Mutating an antibody Fv against a transposase zinc finger

The target was the zinc finger of an IS204/IS1001/IS1096/IS1165 transposase from Cohaesibacter.

Target sequence (residues unprefixed): MEKSEKWETVILGPRWQVRVRDFLPGIWLRLKCPCGHEAVVSTERMHAHHPPYMRLKEIEYKFRCRACGDNKEIMWSAVKLIS

Starting Fv (heavy chain H:, light chain L:, each numbered sequentially): VH: QVQLVQSGAEVKKPGSSVKVSCKASGGSLDNYFISWVRQAPGQGLEWMGWISPLYGTANYAQKFQGRVIITADESSNTAYMELNSLKSEDTAVYYCAKENGEDLTKDFYIDEGGFDIWGQGTMVTVSS VL: DIVLTQTPLSLPVSLGDQASISCRSSQSLLDGNGISSLHWYLQKPGQSPKLLIYKASNRFSGVPDRFSGSGSGTDFTLKISRVEAEDLGVYFCSQSLSWSNITFGAGTKLELK

The two are predicted to dock like this:
């Protein structure tokens, strides 16, 4: 029997103030495309390729859904696993 | 680093079709968005469409809608562009190119903008 | 379609000169975060285009600092502070405000006097 992962939204602050460094260990990034595609992703690559002080608003327009490829308005939120 | 290697030059008659291949090496094609861009002799560049190989989703420039088919084959790590109903004005060098950026996860890509890796180009000549 | 107009179409230079190439967009290239989706390429004779600048002012990896991009919205400039022989060729601007509607300028040929 495969377990479903359950995620709880974590408020890291006002969206325009949230920075890469605010995604501490155990905090994951949830991405949601207007096309309906969504994923919860680890932040390892985000941390590796972006300075800690960089705001998520500076990155958010770079997110591109592989399923539809065409939407520029990808929503993000911070989540943690509640098991 | 990924490299894109294209099939050889082709000479075609008007009304026929051409299918150009773009093989990736040094990386999986599934990790990228691949575009096709053409350049008529002595002219500028013209974007034709892109594919997301992992999902097989393609999007086409309006000018080519209905004439172009862009596909990808995971087993051969190769993308294809097929252009139908060829006319003399389709004579051009056809390039495949990778969108600048990197995978974030299987489902999302971080797009930095522009095309950073280009194939060597394939000359397609359409003449009667 | 978004039209990109490059000026000049031909730019004769001597080695060591500063060069300046303009790209003007028919509409704003600003995204919702104030970033301009305008890119610059160099195409040398017989070669594929090579990315120089992405999103108006970011130098691509391996591109010398003598190349710089500037501008926002509708008006963009590529500058070469000191032209070298390796810099000769055709420069294109390109926009990707929408990934489904990518366009290119007609090009600017940088050539020796």
């Amino acid at each position: 029997m495969e377990k479903s992962e359950k995620w709880e939204t974590v408020i890291l602050g006002p969206r325009w103030q949230v920075r890469v460094r605010d995604f501490l260990p155990g905090i994951w990034l949830r991405l949601k495309c207007p096309c309906g595609h969504e994923a919860v992703v680890s932040t390892e690559r985000m941390h590796a390729h972006h300075p800690p002080y960089m705001r998520l608003k500076e990155i958010e327009y770079k997110f591109r859904c592989r399923a539809c490829g065409d939407n520029k308005e990808i929503m993000w939120s911070a989540v943690k696993l509640i098991s | 680093q990924v490299q894109l290697v294209q099939s050889g030059a082709e000479v075609k008659k008007p009304g026929s079709s051409v299918k150009v291949s773009c093989k990736a090496s040094g990386g999986s094609l599934d990790n990228y968005f691949i575009s096709w861009v053409r350049q008529a002799p002595g002219q500028g560049l013209e974007w034709m469409g892109w594919i997301s190989p992992l999902y097989g989703t393609a999007n086409y420039a309006q000018k080519f809608q209905g004439r172009v088919i862009i596909t990808a084959d995971e087993s051969s790590n190769t993308a294809y562009m097929e252009l139908n109903s060829l006319k003399s004005e389709d004579t051009a060098v056809y390039y495949c190119a990778k969108e600048n950026g990197e995978d974030l996860t299987k489902d999302f890509y971080i797009d930095e903008g522009g095309f950073d890796i280009w194939g060597q180009g394939t000359m397609v000549t359409v003449s009667s | 379609d978004i039209v990109l107009t490059q000026t000049p179409l031909s730019l004769p230079v001597s080695l060591g000169d500063q060069a300046s190439i303009s790209c003007r967009s028919s509409q704003s290239l600003l995204d919702g975060n104030g970033i301009s989706s305008l890119h610059w390429y160099l195409q040398k004779p017989g070669q594929s285009p090579k990315l120089l600048i992405y999103k108006a002012s970011n130098r691509f990896s391996g591109v010398p600092d003598r190349f710089s991009g500037s501008g926002s919205g509708t008006d963009f400039t590529l500058k070469i502070s000191r032209v070298e022989a390796e810099d000769l060729g055709v420069y294109f601007c390109s926009q990707s405000l929408s990934w489904s509607n990518i366009t290119f300028g007609a090009g600017t040929k940088l050539e020796l006097k």

All structures were models, and every effect on binding was predicted from them rather than measured.

Round 1 combined H:Tyr109→Ile with L:Trp99→Pro, and the pair was predicted to destabilize the complex greatly. In CDR-H3, position 109 kept its backbone hydrogen bond to Arg64, while its packing shifted from Arg66 to Arg64. In CDR-L3, the tryptophan had lain against Arg64, Asp70 and Lys72, but proline reached only Arg64. Lost packing or proline's constrained backbone may have contributed. The starting design remained the running best.

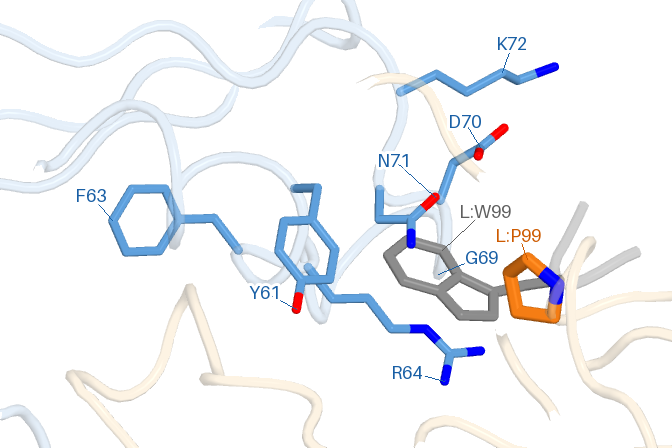
L:Trp99→Pro near Arg64, Asp70 and Lys72, with the old side chain gray, the new one orange and target residues blue. Dashes in these pictures mark polar contacts in a single prediction; a bond that most other predictions lack is treated as absent in the text.

In round 2, H:Phe108→Leu and L:Ser96→Arg underperformed badly in silico. H:Phe108 had nestled among Leu31, Cys33, His37, Glu38, Ala39, Cys65 and Ile74, and the backbone of L:Ser96 had hydrogen-bonded to Lys72. The mutant could not be placed reliably on the target, so its contacts were unknown. Leucine may have underfilled the ring's pocket, or arginine may have been repelled by Lys72.

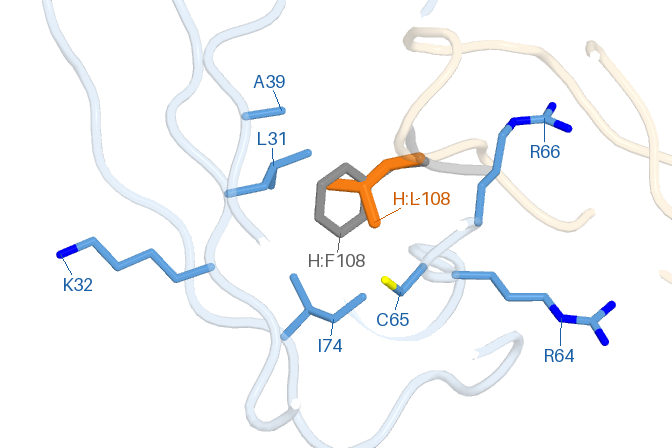
H:Phe108→Leu with Leu31, Ala39, Cys65 and Ile74.

Round 3 paired H:Thr57→Ile with L:Ser100→Leu and was predicted to bind much worse. The CDR-H2 threonine had hydrogen-bonded to the Ala67 backbone and rested against Ala67 and Cys68. Isoleucine, which has no hydroxyl, only grazed Ala67. The leucine made fuller contact with Asp70 than serine had, but H:Asp111 lost its salt bridge to Arg64. The missing polar contacts probably outweighed the added packing.

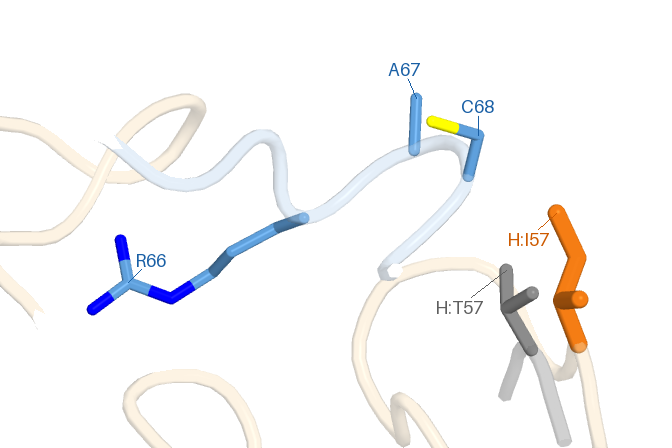
H:Thr57→Ile beside Arg66, Ala67 and Cys68.

Round 4 introduced H:Phe33→Tyr and L:Ser96→Ile, with a negative predicted effect. The CDR-H1 phenylalanine had covered Arg64, Arg66 and Gly69, and tyrosine exchanged that packing for a hydrogen bond to the Arg66 backbone. Position 96 lost its bond to Lys72, and H:Thr57 let go of Ala67 and Cys68. A new hydrogen bond apparently could not repay these losses.

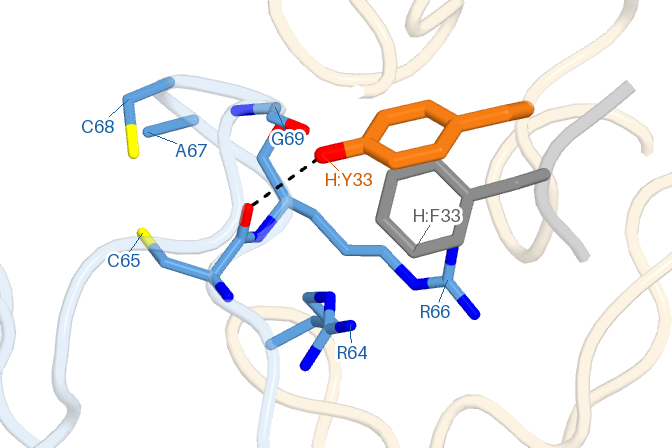
H:Phe33→Tyr alongside the target segment from Arg64 to Gly69.

In round 5, H:Tyr109→Met with H:Ile110→Val was predicted to bind worse. Methionine preserved the backbone bond to Arg64 but gave up tyrosine's packing on Arg66, while the smaller valine still touched Lys62. Elsewhere, H:Asp30 and H:Asp103 lost backbone bonds to Arg66 and Arg45, respectively, and H:Glu99 gained a salt bridge to Arg64. These mixed changes identified no clear cause, and the starting design still led.

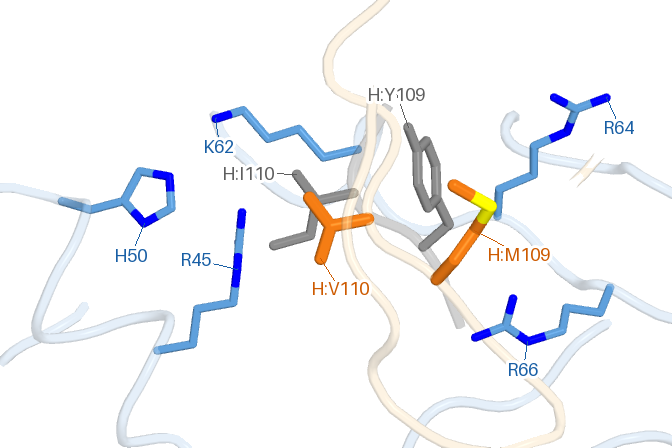
H:Tyr109→Met and H:Ile110→Val with Lys62, Arg64 and Arg66.

Round 6 brought H:Tyr109→Gln together with L:Trp99→Ile, and the pair outperformed the running best in silico. Glutamine retained the backbone bond to Arg64 without packing on Arg66. Isoleucine kept contact with Arg64 and traded Asp70 and Lys72 for Gly69, where a compact hydrophobic group may fit well. H:Leu104 also gained a backbone bond to Arg45.

The H:Glu99 salt bridge to Arg64 appeared again, but it had also formed in underperforming rounds 1, 3 and 5, so it could not explain the gain alone. Neither mutation was tested singly, and both were carried forward as the new running best.

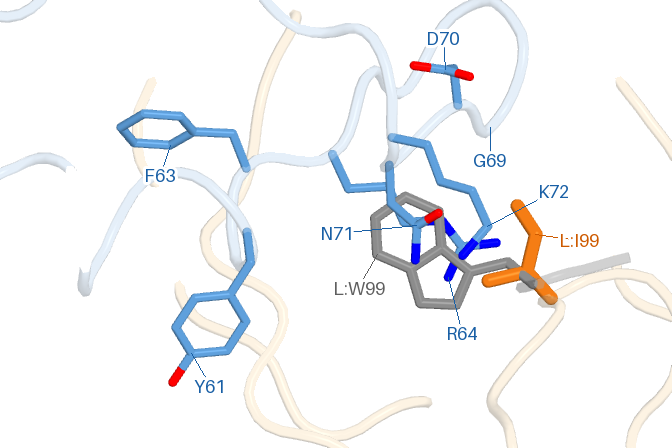
L:Trp99→Ile with Arg64, Gly69, Asp70 and Lys72.

In round 7, H:Asp30→Ala and H:Phe108→Val were predicted to be strongly destabilizing, and no dependable binding arrangement emerged. In the running best, H:Asp30 only brushed Arg66, whereas H:Phe108 filled its pocket and now touched Lys32 as well. Shrinking the ring to a short, branched side chain was therefore the likelier cause.

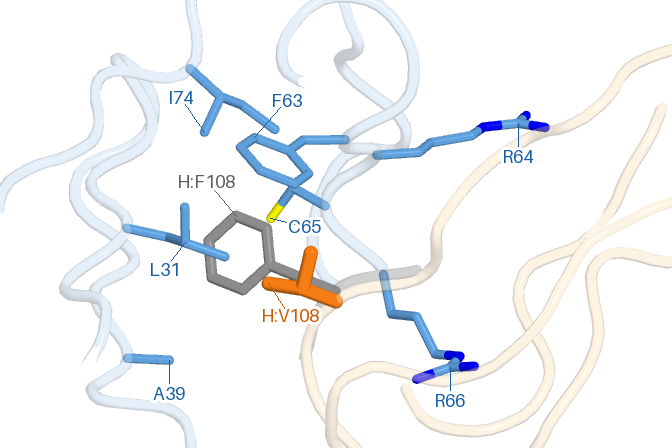
H:Phe108→Val with Leu31, Ala39, Phe63 and Cys65.

Round 8 coupled H:Glu102→Lys with H:Phe108→Val, and the predicted effect was strongly negative. Valine touched only Leu31 and Phe63, leaving most of the ring's former partners uncontacted, which supported the idea of an underfilled pocket. The charge reversal at position 102 may have added to the cost, since glutamate had hydrogen-bonded to His49 and lysine found no lasting partner.

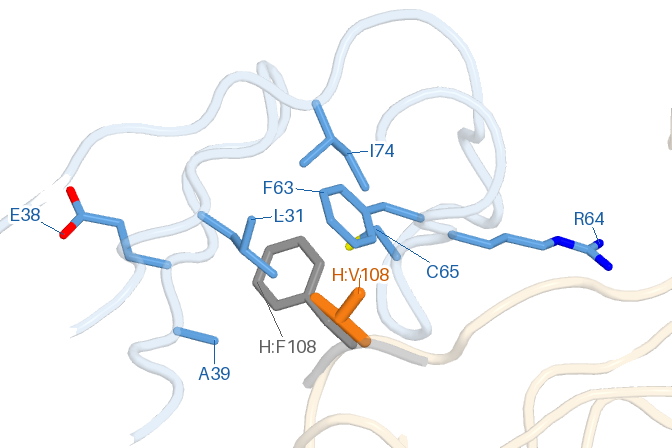
H:Phe108→Val among Leu31, Glu38, Ala39, Phe63 and Ile74.

Round 9 tested H:Ser52→Glu and H:Phe108→Tyr, which fell far behind the running best in silico. Glutamate replaced serine's hydrogen bond to the Arg66 backbone with a salt bridge to that residue. Tyrosine stayed in the pocket and hydrogen-bonded to the backbones of Cys33 and His37. However, H:Asn31, H:Thr105 and H:Lys106 lost their backbone bonds to Arg66. Accommodating the larger side chains may have disrupted this network despite the attractive new contacts.

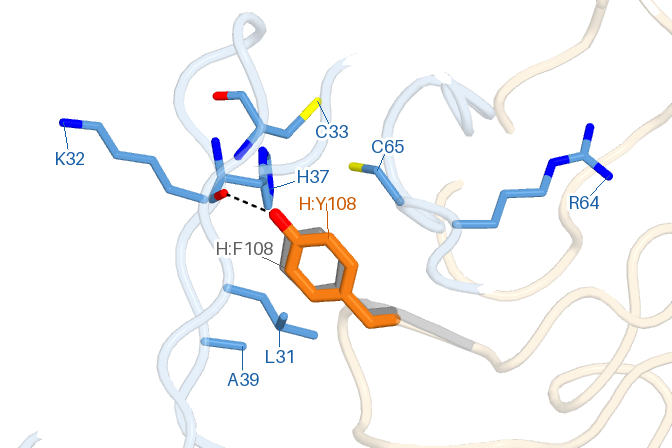
H:Phe108→Tyr with Leu31, Cys33, His37 and Cys65.

In round 10, H:Asp107→Glu and H:Ile110→Leu were predicted to stabilize the complex. Glutamate kept the charge and the backbone bond to Arg66, and its longer side chain now rested on Ala39. Leucine held isoleucine's contacts with His50, Lys62 and Phe63 and also reached His49. These conservative changes seemed to extend packing without disturbing existing bonds, though their separate contributions were unknown. Both joined the running best.

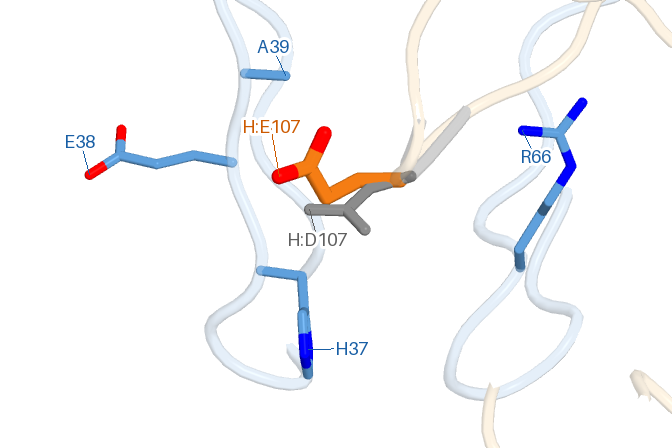
H:Asp107→Glu beside His37, Ala39 and Arg66.

Round 11 made H:Trp50→Gln and H:Leu104→Asp, and the design was predicted to bind far worse. The tryptophan had lain on Gly69, and the leucine against Val41 and Phe63. The modelled placement was too uncertain to show new contacts. Putting a carboxylate on a hydrophobic patch usually carries a desolvation cost, and losing the tryptophan ring may have compounded it.

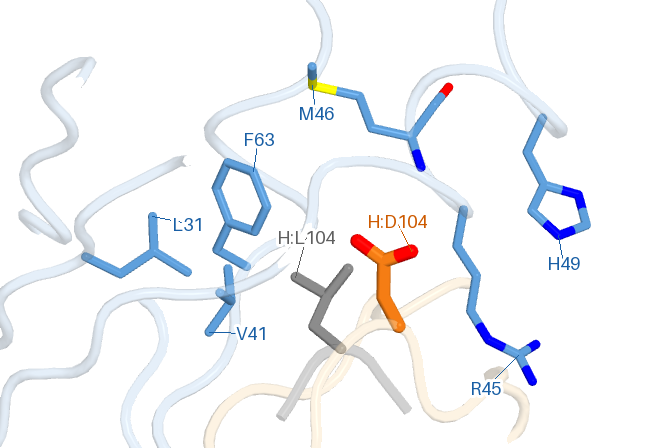
H:Leu104→Asp near Leu31, Val41 and Phe63.

Round 12 changed CDR-L1 with L:Asp31→Asn and L:Asn33→Ala, and the predicted effect was neutral. Position 31 skimmed Tyr61 before and after, and alanine leaned on Tyr61 as asparagine had. L:Lys55 gained a hydrogen bond to Tyr61 but approached the like-charged Lys62, and H:Glu102 lost its bond to His49. These shifts may have cancelled, and the running best was retained.

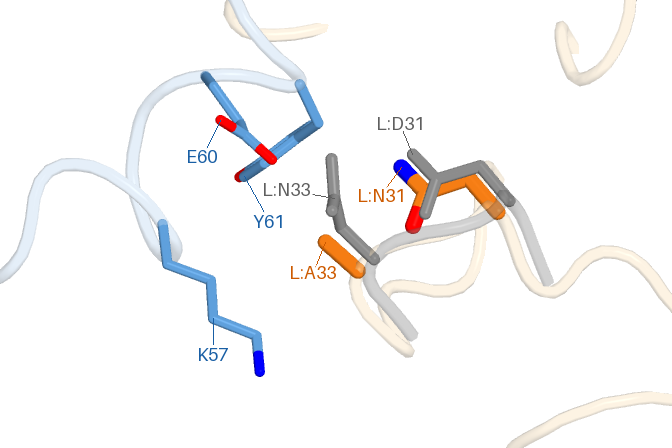
L:Asn33→Ala and L:Asp31→Asn with Lys57, Glu60 and Tyr61.

In round 13, H:Asn31→Asp with L:Asn33→Ala performed about as well as the running best in silico. Aspartate formed a backbone hydrogen bond to Arg66, which asparagine had only just touched, and alanine contacted Glu58 as well as Tyr61. As in round 12, the asparagine side chain at L:33 seemed dispensable. Neither mutation was kept.

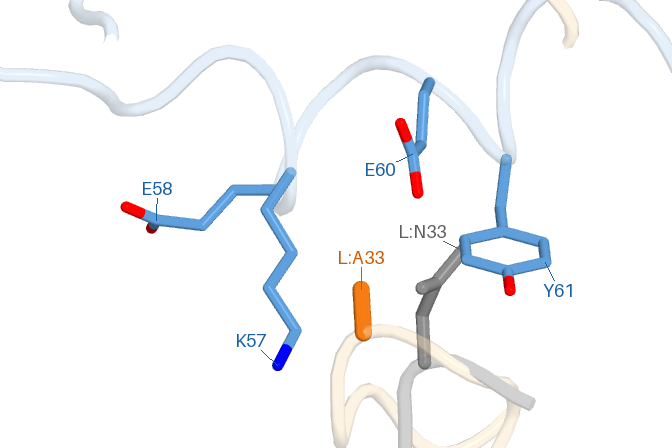
L:Asn33→Ala next to Glu58 and Tyr61.

Round 14 combined H:Lys106→Tyr and H:Glu107→Gln, which were predicted to destabilize the complex severely. Both positions kept their backbone bonds to Arg66, and the only evident loss was the packing of position 107 on Ala39. The contacts did not explain so large a drop. Removing a negative charge near Arg66 or adding a bulky ring to the loop might have mattered.

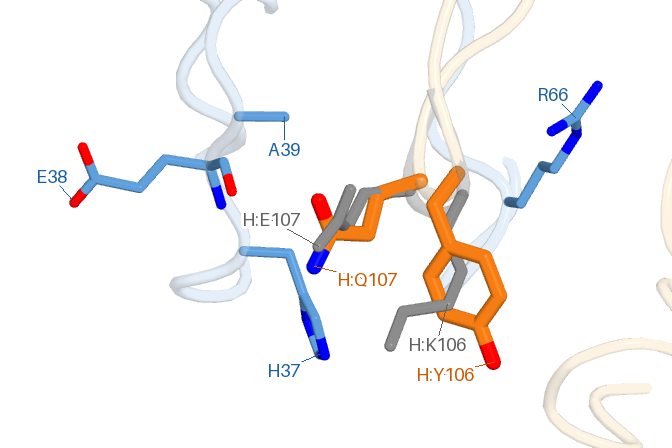
H:Glu107→Gln and H:Lys106→Tyr with His37, Ala39 and Arg66.

In round 15, H:Ser52→Asp and H:Tyr55→Phe underperformed by a wide margin in silico, with no trustworthy model of the bound state. The serine had hydrogen-bonded to the Arg66 backbone, and the tyrosine had sat against His37, Arg66 and Ala67. As in round 9, an acid may have been a poor substitute for serine's small hydrogen-bond donor, although the missing tyrosine hydroxyl could also have counted.

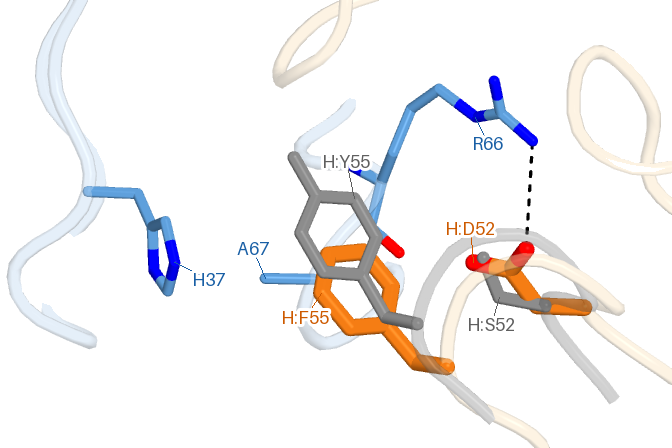
H:Tyr55→Phe and H:Ser52→Asp by His37, Arg66 and Ala67.

The best design overall came from round 10 and carried H:Asp107→Glu, H:Tyr109→Gln, H:Ile110→Leu and L:Trp99→Ile. It was predicted to bind better than the starting Fv, with a confidently modelled interface.

Final sequence: VH: QVQLVQSGAEVKKPGSSVKVSCKASGGSLDNYFISWVRQAPGQGLEWMGWISPLYGTANYAQKFQGRVIITADESSNTAYMELNSLKSEDTAVYYCAKENGEDLTKEFQLDEGGFDIWGQGTMVTVSS VL: DIVLTQTPLSLPVSLGDQASISCRSSQSLLDGNGISSLHWYLQKPGQSPKLLIYKASNRFSGVPDRFSGSGSGTDFTLKISRVEAEDLGVYFCSQSLSISNITFGAGTKLELK

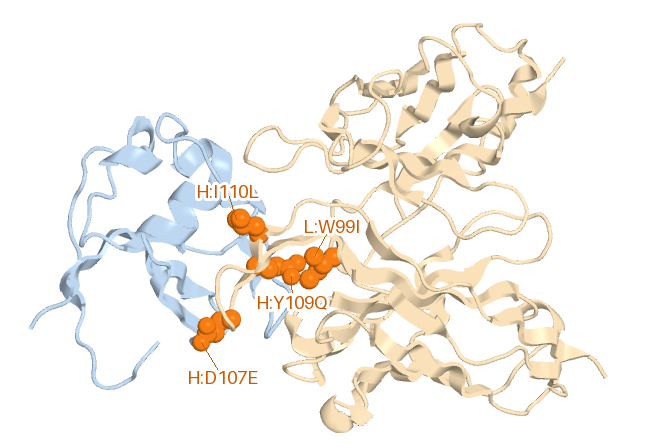
The whole final complex, with the target pale blue, the binder pale orange and side chains that differ from the start as orange spheres.

Because mutations came in pairs, preferences at single positions remained inferences. The predictions favored a CDR-H3 running along the target's backbone, with H:107, H:109 and H:111 hydrogen-bonded to Arg66, Arg64 and Lys62. They favored phenylalanine at H:108 in the pocket around Leu31, Ala39 and Cys65, leucine at H:104 on Val41 and Phe63, and leucine at H:110 beside His49 and Phe63. Acidic side chains at H:99, H:103 and H:112 complemented the target's arginines and Lys62, while H:107 suited glutamate and H:109 accepted glutamine.

Around the Arg66 to Gly69 loop, the predictions favored keeping the rings of H:Phe33, H:Trp50 and H:Tyr55, the small hydroxyl side chains of H:Ser52 and H:Thr57, and isoleucine at L:99. CDR-L1 positions 31 and 33 appeared tolerant. The changes to avoid, by these predictions, were shrinking or hydroxylating H:Phe108, placing an acid at H:52 or H:104, putting a bulky residue at L:96, and gaining a polar contact at the expense of established backbone bonds.